User: The target is a prophage regulatory protein from Alphaproteobacteria, possibly just one domain of it.

Target sequence: MSSYLAFPDLKAKGIPFTRQHLHRLIRKGRFPPPLKLGEGTNRWIEDEIDQWLAERAMERSSRAPWGG

Starting nanobody, numbered sequentially: QVQLVESGGGLVQAGGSLRLSCAASGSISRIFRKGWYRQAPGKERELVAAIGFLGRTEYADSVKGRFTISRDNAKNTVYLQMNSLKPEDTAVYYCNFKTFDKSGGLKIVFDYWGKGTPVTVSS

Modelled complex:
Amino acid sequence: MSSYLAFPDLKAKGIPFTRQHLHRLIRKGRFPPPLKLGEGTNRWIEDEIDQWLAERAMERSSRAPWGG
Amino acid sequence: QVQLVESGGGLVQAGGSLRLSCAASGSISRIFRKGWYRQAPGKERELVAAIGFLGRTEYADSVKGRFTISRDNAKNTVYLQMNSLKPEDTAVYYCNFKTFDKSGGLKIVFDYWGKGTPVTVSS
Repeated sequence: MSSYLAFPDLKAKGIPFTRQHLHRLIRKGRFPPPLKLGEGTNRWIEDEIDQWLAERAMERSSRAPWGG
Repeated sequence: QVQLVESGGGLVQAGGSLRLSCAASGSISRIFRKGWYRQAPGKERELVAAIGFLGRTEYADSVKGRFTISRDNAKNTVYLQMNSLKPEDTAVYYCNFKTFDKSGGLKIVFDYWGKGTPVTVSS
């Protein structure tokens, strides 16, 4: 079962990007694209955000929070 | 109990090509990295190639320019195209999927491994 995240929820997950930076990353394929619900309403699948975070942490070092 | 199943190995002459495939026998959630490792007799298992969640690739120096990793996310399948094969590429090739488990706010990395597919490159 997947949860859906709004833009402010990304900050709660530790992702501090501005909307402008986030849009650039999405265009370049560097961040999971949102579900576009129309009328400017974007939602992200939480499991995809967590997958992205897991990959970032592994690349950074083996000392990432979920690596122990 | 889910397992990864490799195919496409075999005997090939130096300079030839092989394409390895790997698929899961069941459903695996939250895969963030898929890769290929190899182990020659008397040597330690080494990373050959990996592909991340958004498609970023990584290769061992010894295979750059000759091997290409790719995937099919709809089928949870990963491939390794091996060109310009050399006798030193002879090894058992293993597929690896890395997942995470989200339990009580903790995330644990878990590895799935295939049984391996042998590749022999004759001179």

Model: All structures and binding effects here are model predictions, with no experiment behind them.

User: In CDR1, binder R30 lies against target D47 and forms a salt bridge with it. Is the R30T mutant better, worse or a tie?

Model: A predicted tie, so the starting design remains the baseline. T30 only grazes target Q51, while binder I31 gains a backbone hydrogen bond to Q51. The salt bridge seems dispensable, or the new bond offsets its loss.

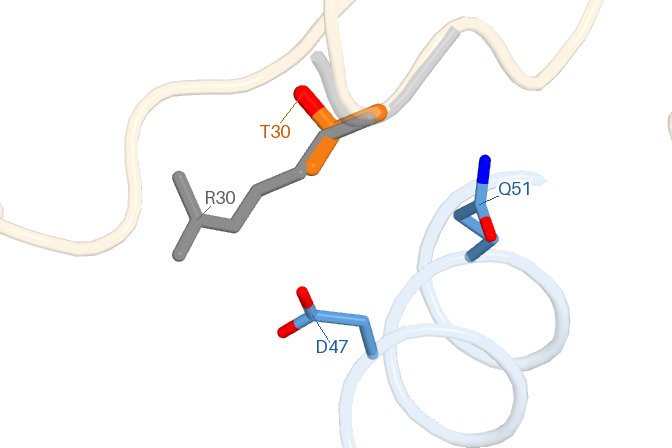
R30T near target D47 and Q51, with the old side chain gray, the new one orange and target residues blue. These views use one predicted model apiece and draw its polar contacts as dashes; a bond that most other predictions lack is treated as absent in the text.

User: Binder L54, in CDR2, rests on target R30, F31, P32 and W52. What does L54Y do together with R30N, which removes the bridge to target D47?

Model: The pair is predicted to impair binding and is dropped. The mutant has no reliable pose, so neither replacement can be singled out.

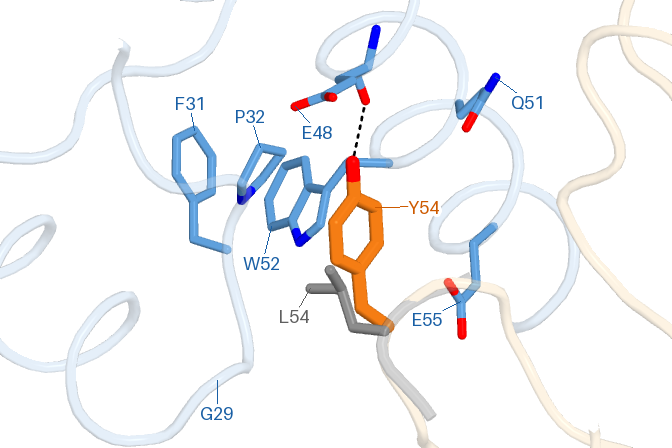
L54Y beside target F31, P32 and W52.

User: Binder I31, in CDR1, just brushes target Q51. Does I31Q impair binding?

Model: No, predicted binding is about the same, and the baseline stands. Glutamine also just brushes Q51, suggesting that this side chain contributes little.

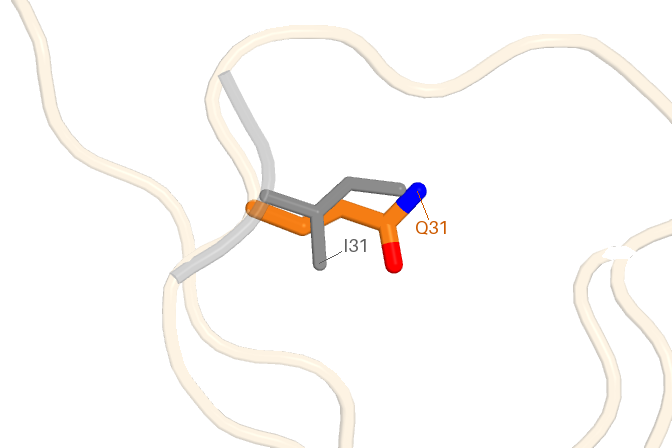
I31Q, with no target residue close enough to draw.

User: Binder R56, in CDR2, bridges to target E59 but sits near the like-charged target R56. Binder K98, in CDR3, leans on target M58. How would you rate R56G with K98S?

Model: A tie in the model, so neither is kept. G56 has no lasting contact, and S98 scarcely reaches M58. Relief from repulsion may balance the lost contacts.

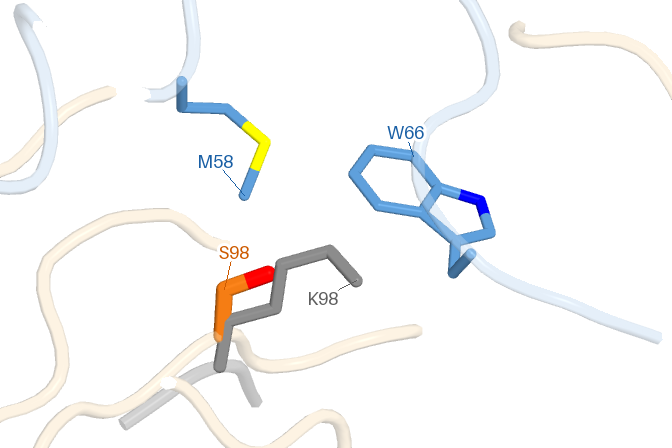
K98S near target M58 and W66.

User: Binder G52, in CDR2, hardly touches target E55. What is the effect of G52K?

Model: Predicted binding is essentially unchanged, as is the baseline. K52 lies on target E55 and bridges to E59, and the binder's CDR3 gains contacts with target D50, L53 and M58. However, the lysine approaches target R56, and binder F53 loses its backbone hydrogen bond to E55. Gains and costs plausibly cancel.

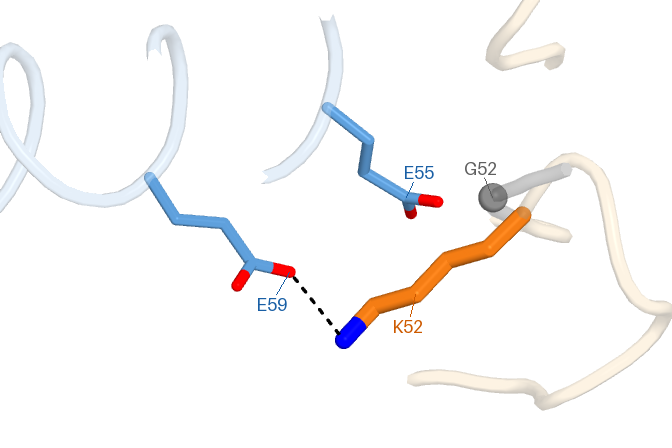
G52K with target E55 and E59.

User: Binder F53, in CDR2, has that backbone bond and packs against target E48 and Q51. Binder L54 covers the target patch of R30, F31, P32 and W52. Does F53N with L54Y hurt?

Model: No, it improves predicted binding and becomes the baseline. The pose shifts, N53 hydrogen-bonds to target Q51, and Y54 keeps the patch. Binder residues 53 to 55 now all make backbone hydrogen bonds with target E55. Asparagine probably suits its polar neighbors, and tyrosine the ring-rich patch, though their shares cannot be separated. L54Y fared worse alongside R30N, so context appears to matter.

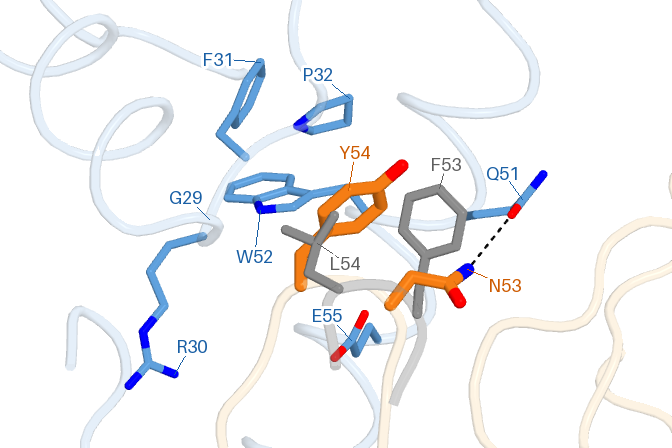
F53N and L54Y among target R30, F31, P32, Q51, W52 and E55.

User: Binder F32, in CDR1, lies across target Q51, A54, E55 and M58, while binder Y54 covers its patch. Is F32V with Y54R better, worse or level?

Model: Far worse by prediction, with no dependable pose, so it is discarded. Losing either ring could be responsible, and arginine may also be repelled by target R30.

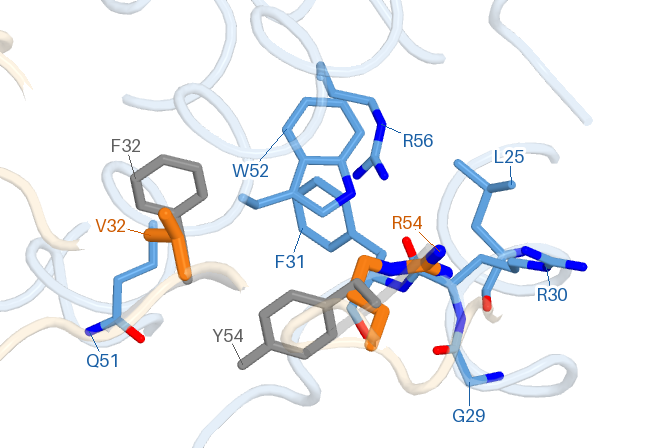
F32V and Y54R, laid onto the baseline pose, near target R30, F31, Q51 and W52.

User: Binder R56 now presses against the like-charged target R30, and binder V109, in CDR3, has no stable contact. How do R56F and V109L together affect binding?

Model: They are predicted to enhance it, and both join the baseline. F56 rests on target E55 and E59, with a backbone hydrogen bond to E55, while L109 stays clear of the target. Binder Y54 gains packing on E55, though binder F32 and G55 lose contacts there and binder R30 loses its bridge to D47. Trading repulsion for a packed ring is a likely explanation, but R56F is not tested alone.

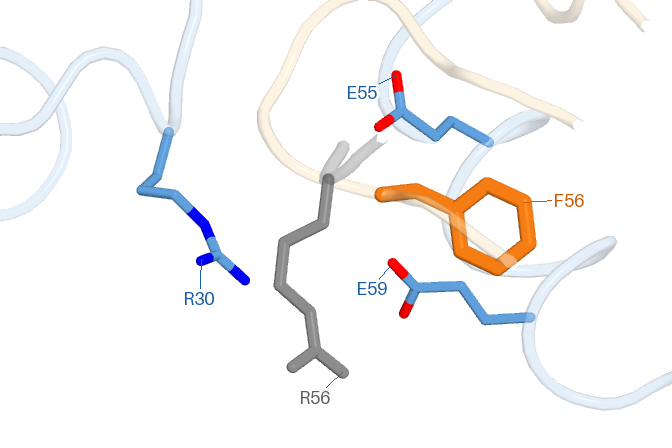
R56F with target R30, E55 and E59.

User: Binder G55, in CDR2, skims target G29, R30 and E55. Does G55K weaken binding?

Model: Yes, in the model it does, so glycine stays. K55 touches target G29 and hydrogen-bonds to the backbone of target K28. These gains may be outweighed by placing positive charge near target K28 and R30, or by losing glycine's backbone freedom.

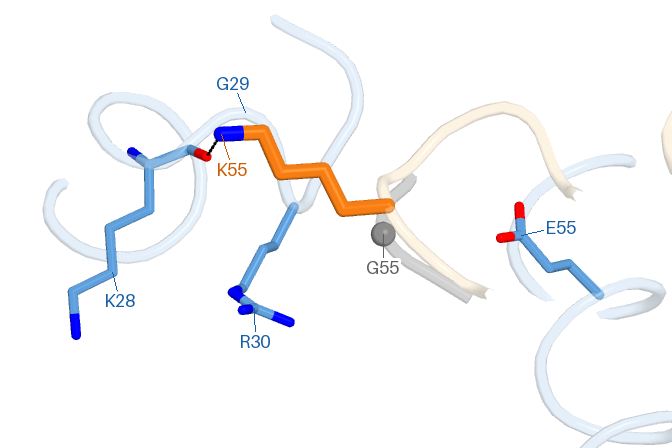
G55K beside target K28, G29, R30 and E55.

User: Binder F32 now contacts target Q51, A54 and M58, and binder G52 is at the fringe of target E55. Where does F32I with G52R land?

Model: It is predicted to be far worse and is set aside. No trustworthy pose emerges. Lysine was tolerated at 52 in the starting design, which casts suspicion on the lost ring, but arginine could also crowd the interface.

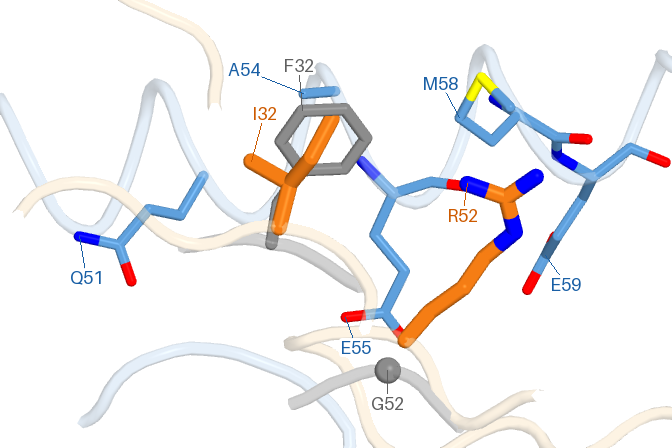
F32I and G52R, laid onto the baseline pose, by target Q51, A54, E55, M58 and E59.

User: With binder F32 on the same helix, and binder Y54 on target R30, F31, P32, W52 and E55, what does F32Y with Y54D do?

Model: It severely impairs predicted binding, leaving no credible pose, and is not kept. Aspartate would likely cover the patch poorly and repel target E55. The added hydroxyl at 32 cannot be judged separately.

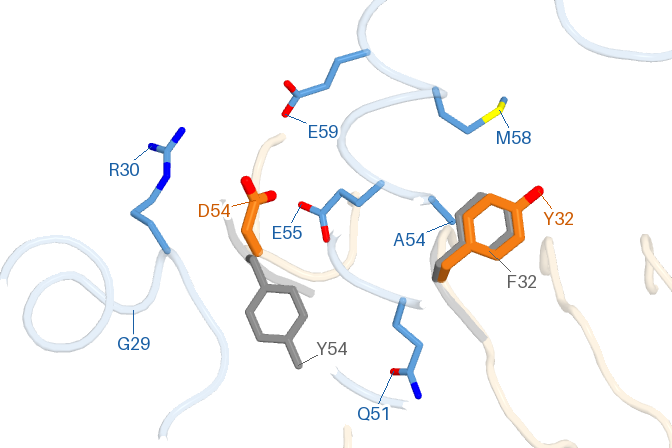
F32Y and Y54D, laid onto the baseline pose, near target R30, Q51, A54, E55 and M58.

User: Binder R30 still touches target D47, without a salt bridge. Is R30N alone harmful?

Model: No, predicted binding improves, making this the baseline. N30 hydrogen-bonds to target Q51. With the arginine's charge already unpaired, a short amide that finds a partner is probably more useful. The same replacement was in a losing pair on the starting design, again pointing to context.

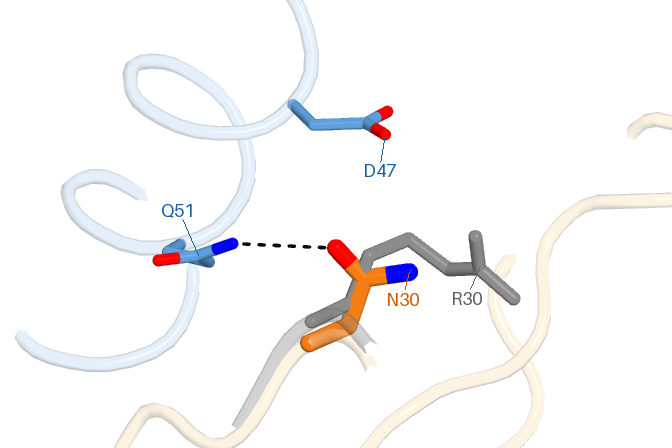
R30N with target D47 and Q51.

User: Binder Y54 covers its patch and makes a backbone hydrogen bond with target E55. Is Y54P a gain, a loss or a tie?

Model: A large predicted loss, so tyrosine stays. The mutant has no convincing pose. Proline lacks both the broad aromatic ring and the backbone NH, and may distort CDR2 as well.

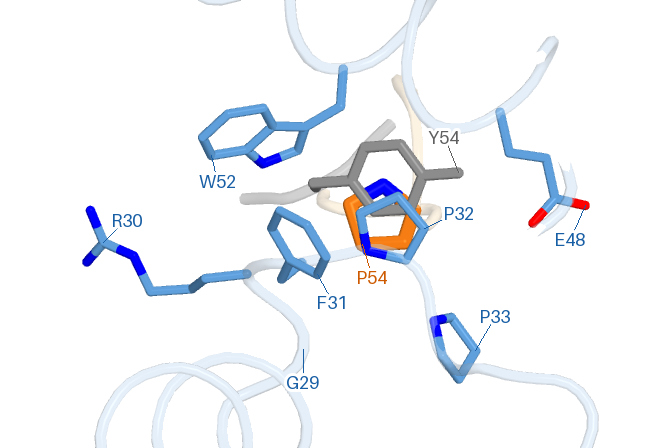
Y54P near target R30, F31, P32 and W52.

User: In CDR3, binder F100 sits on target D50 and Q51, and binder L109 makes no steady contact. What happens with F100H and L109F?

Model: Predicted binding falls sharply, and the pair is dropped. H100 keeps those contacts, and F109 grazes target A54 and M58. Binder N30 loses its bond to Q51, and binder K102 switches its salt bridge from target D47 to E46. A more polar ring at 100 or extra bulk at 109 may unsettle the fit, but these modest changes hardly explain so large a drop.

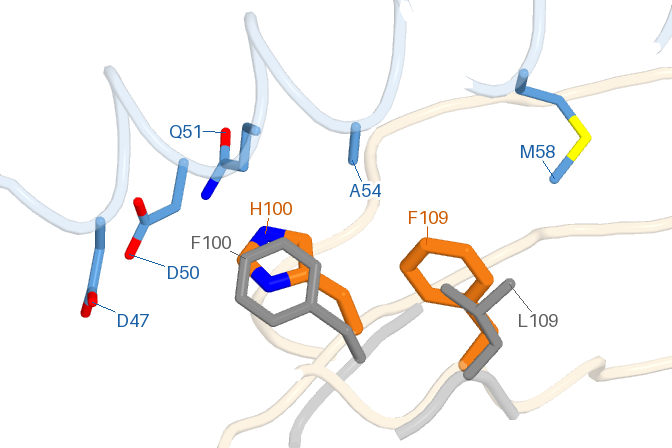
F100H and L109F along target D47, D50, Q51, A54 and M58.

User: Binder K98 rests on target M58, with binder L109 still off the target. Does K98V with L109M impair binding?

Model: Yes, greatly, according to the prediction, so neither is kept. V98 still touches M58, M109 reaches target A54 and M58, and binder E58 loses a hydrogen bond to target S62. The contacts give no clear cause, though both mutants that bring residue 109 against the target fare badly.

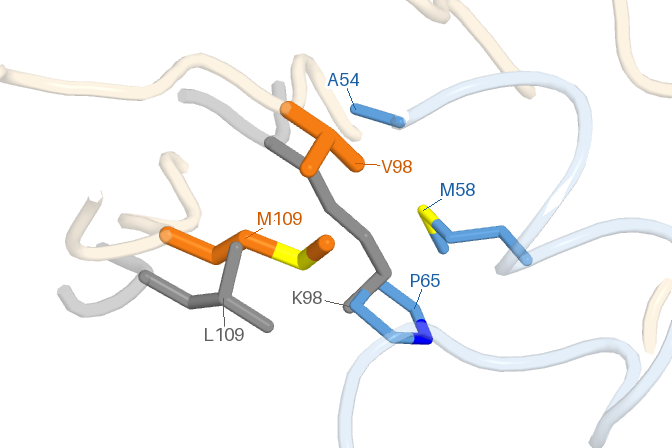
K98V and L109M near target A54, M58 and P65.

User: Binder R33, in CDR1, also lies against target M58. Is R33V better, worse or a tie?

Model: Far better in the model, and it becomes the baseline. V33 keeps the M58 contact, binder Y54 gains a backbone hydrogen bond to target R56, and binder F56 reaches target S62. Some binder contacts go: F32 with M58, and the hydrogen bonds from N53 to Q51 and from E58 to S62. A compact, nonpolar side chain probably suits methionine better than a long, charged one, and may let CDR2 settle closer.

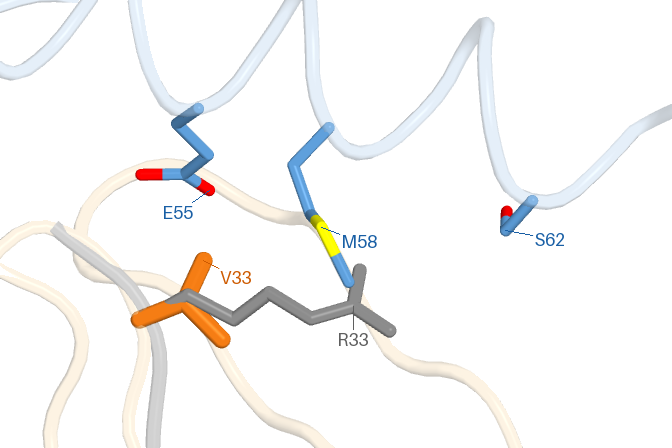
R33V with target E55, M58 and S62.

User: Binder F32 now packs against target Q51 and A54. How does F32M change binding?

Model: It strongly impairs predicted binding and is rejected. M32 only brushes target E55, and the pose shifts. Binder Y37 and K102 gain contacts with target W66 and D47 respectively, but binder N30 loses D47 and Q51, and binder F56 loses S62. This lone replacement suggests that the phenyl ring holds the binder in register on the helix.

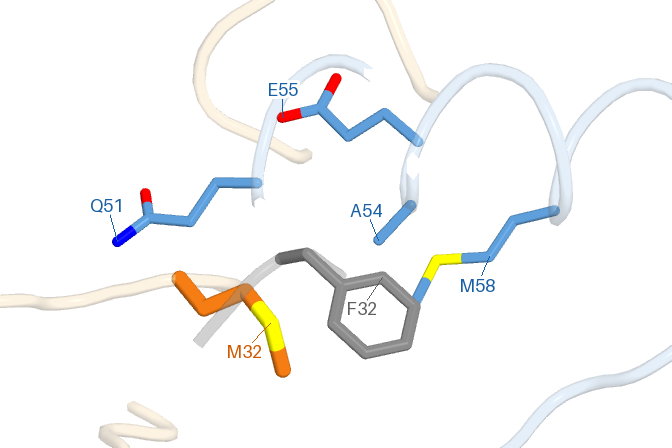
F32M by target Q51, A54, E55 and M58.

User: Which design is best overall?

Model: The one carrying R30N, R33V, F53N, L54Y, R56F and V109L. It has a confidently modelled interface and is predicted to bind far better than the start.

Its sequence: QVQLVESGGGLVQAGGSLRLSCAASGSISNIFVKGWYRQAPGKERELVAAIGNYGFTEYADSVKGRFTISRDNAKNTVYLQMNSLKPEDTAVYYCNFKTFDKSGGLKILFDYWGKGTPVTVSS

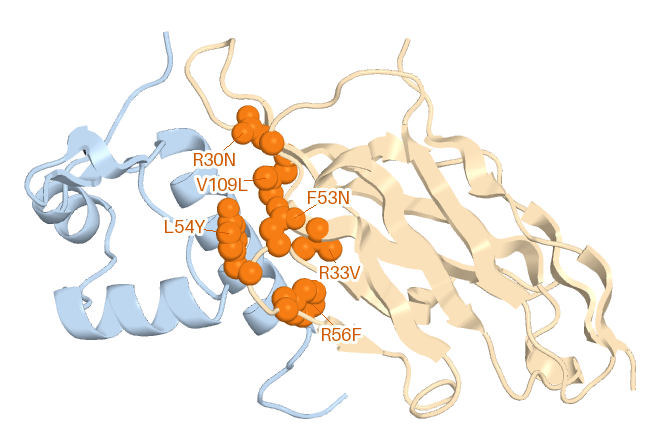
The final complex, with the target pale blue, the binder pale orange and side chains that differ from the start as orange spheres.

User: What does this target want from a binder?

Model: The predictions favor aromatic packing along the target's acidic helix and the neighboring loop. Binder F32 sits on target Q51 and A54, and every mutant replacing it does far worse. Binder Y54 covers target R30, F31, P32 and W52. Binder F56 lies along target E55 to S62 and binder F100 on D50 to A54, although these are tested only in pairs.

Around those rings, the model favors a small hydrophobic residue at binder 33 against target M58, asparagine at binder 30 for target Q51, and a CDR2 with N53 and G55 whose backbone hydrogen-bonds to target E55. Binder K102 and K107, never varied, supply salt bridges to target D47 and D50.

The predictions argue against proline at binder 54, lysine at 55 and, less certainly, charge at 54 or a residue at 109 that reaches the helix. Despite the target's acidic surface, extra positive charge brings no predicted gain, and the best design sheds arginines at binder 30, 33 and 56.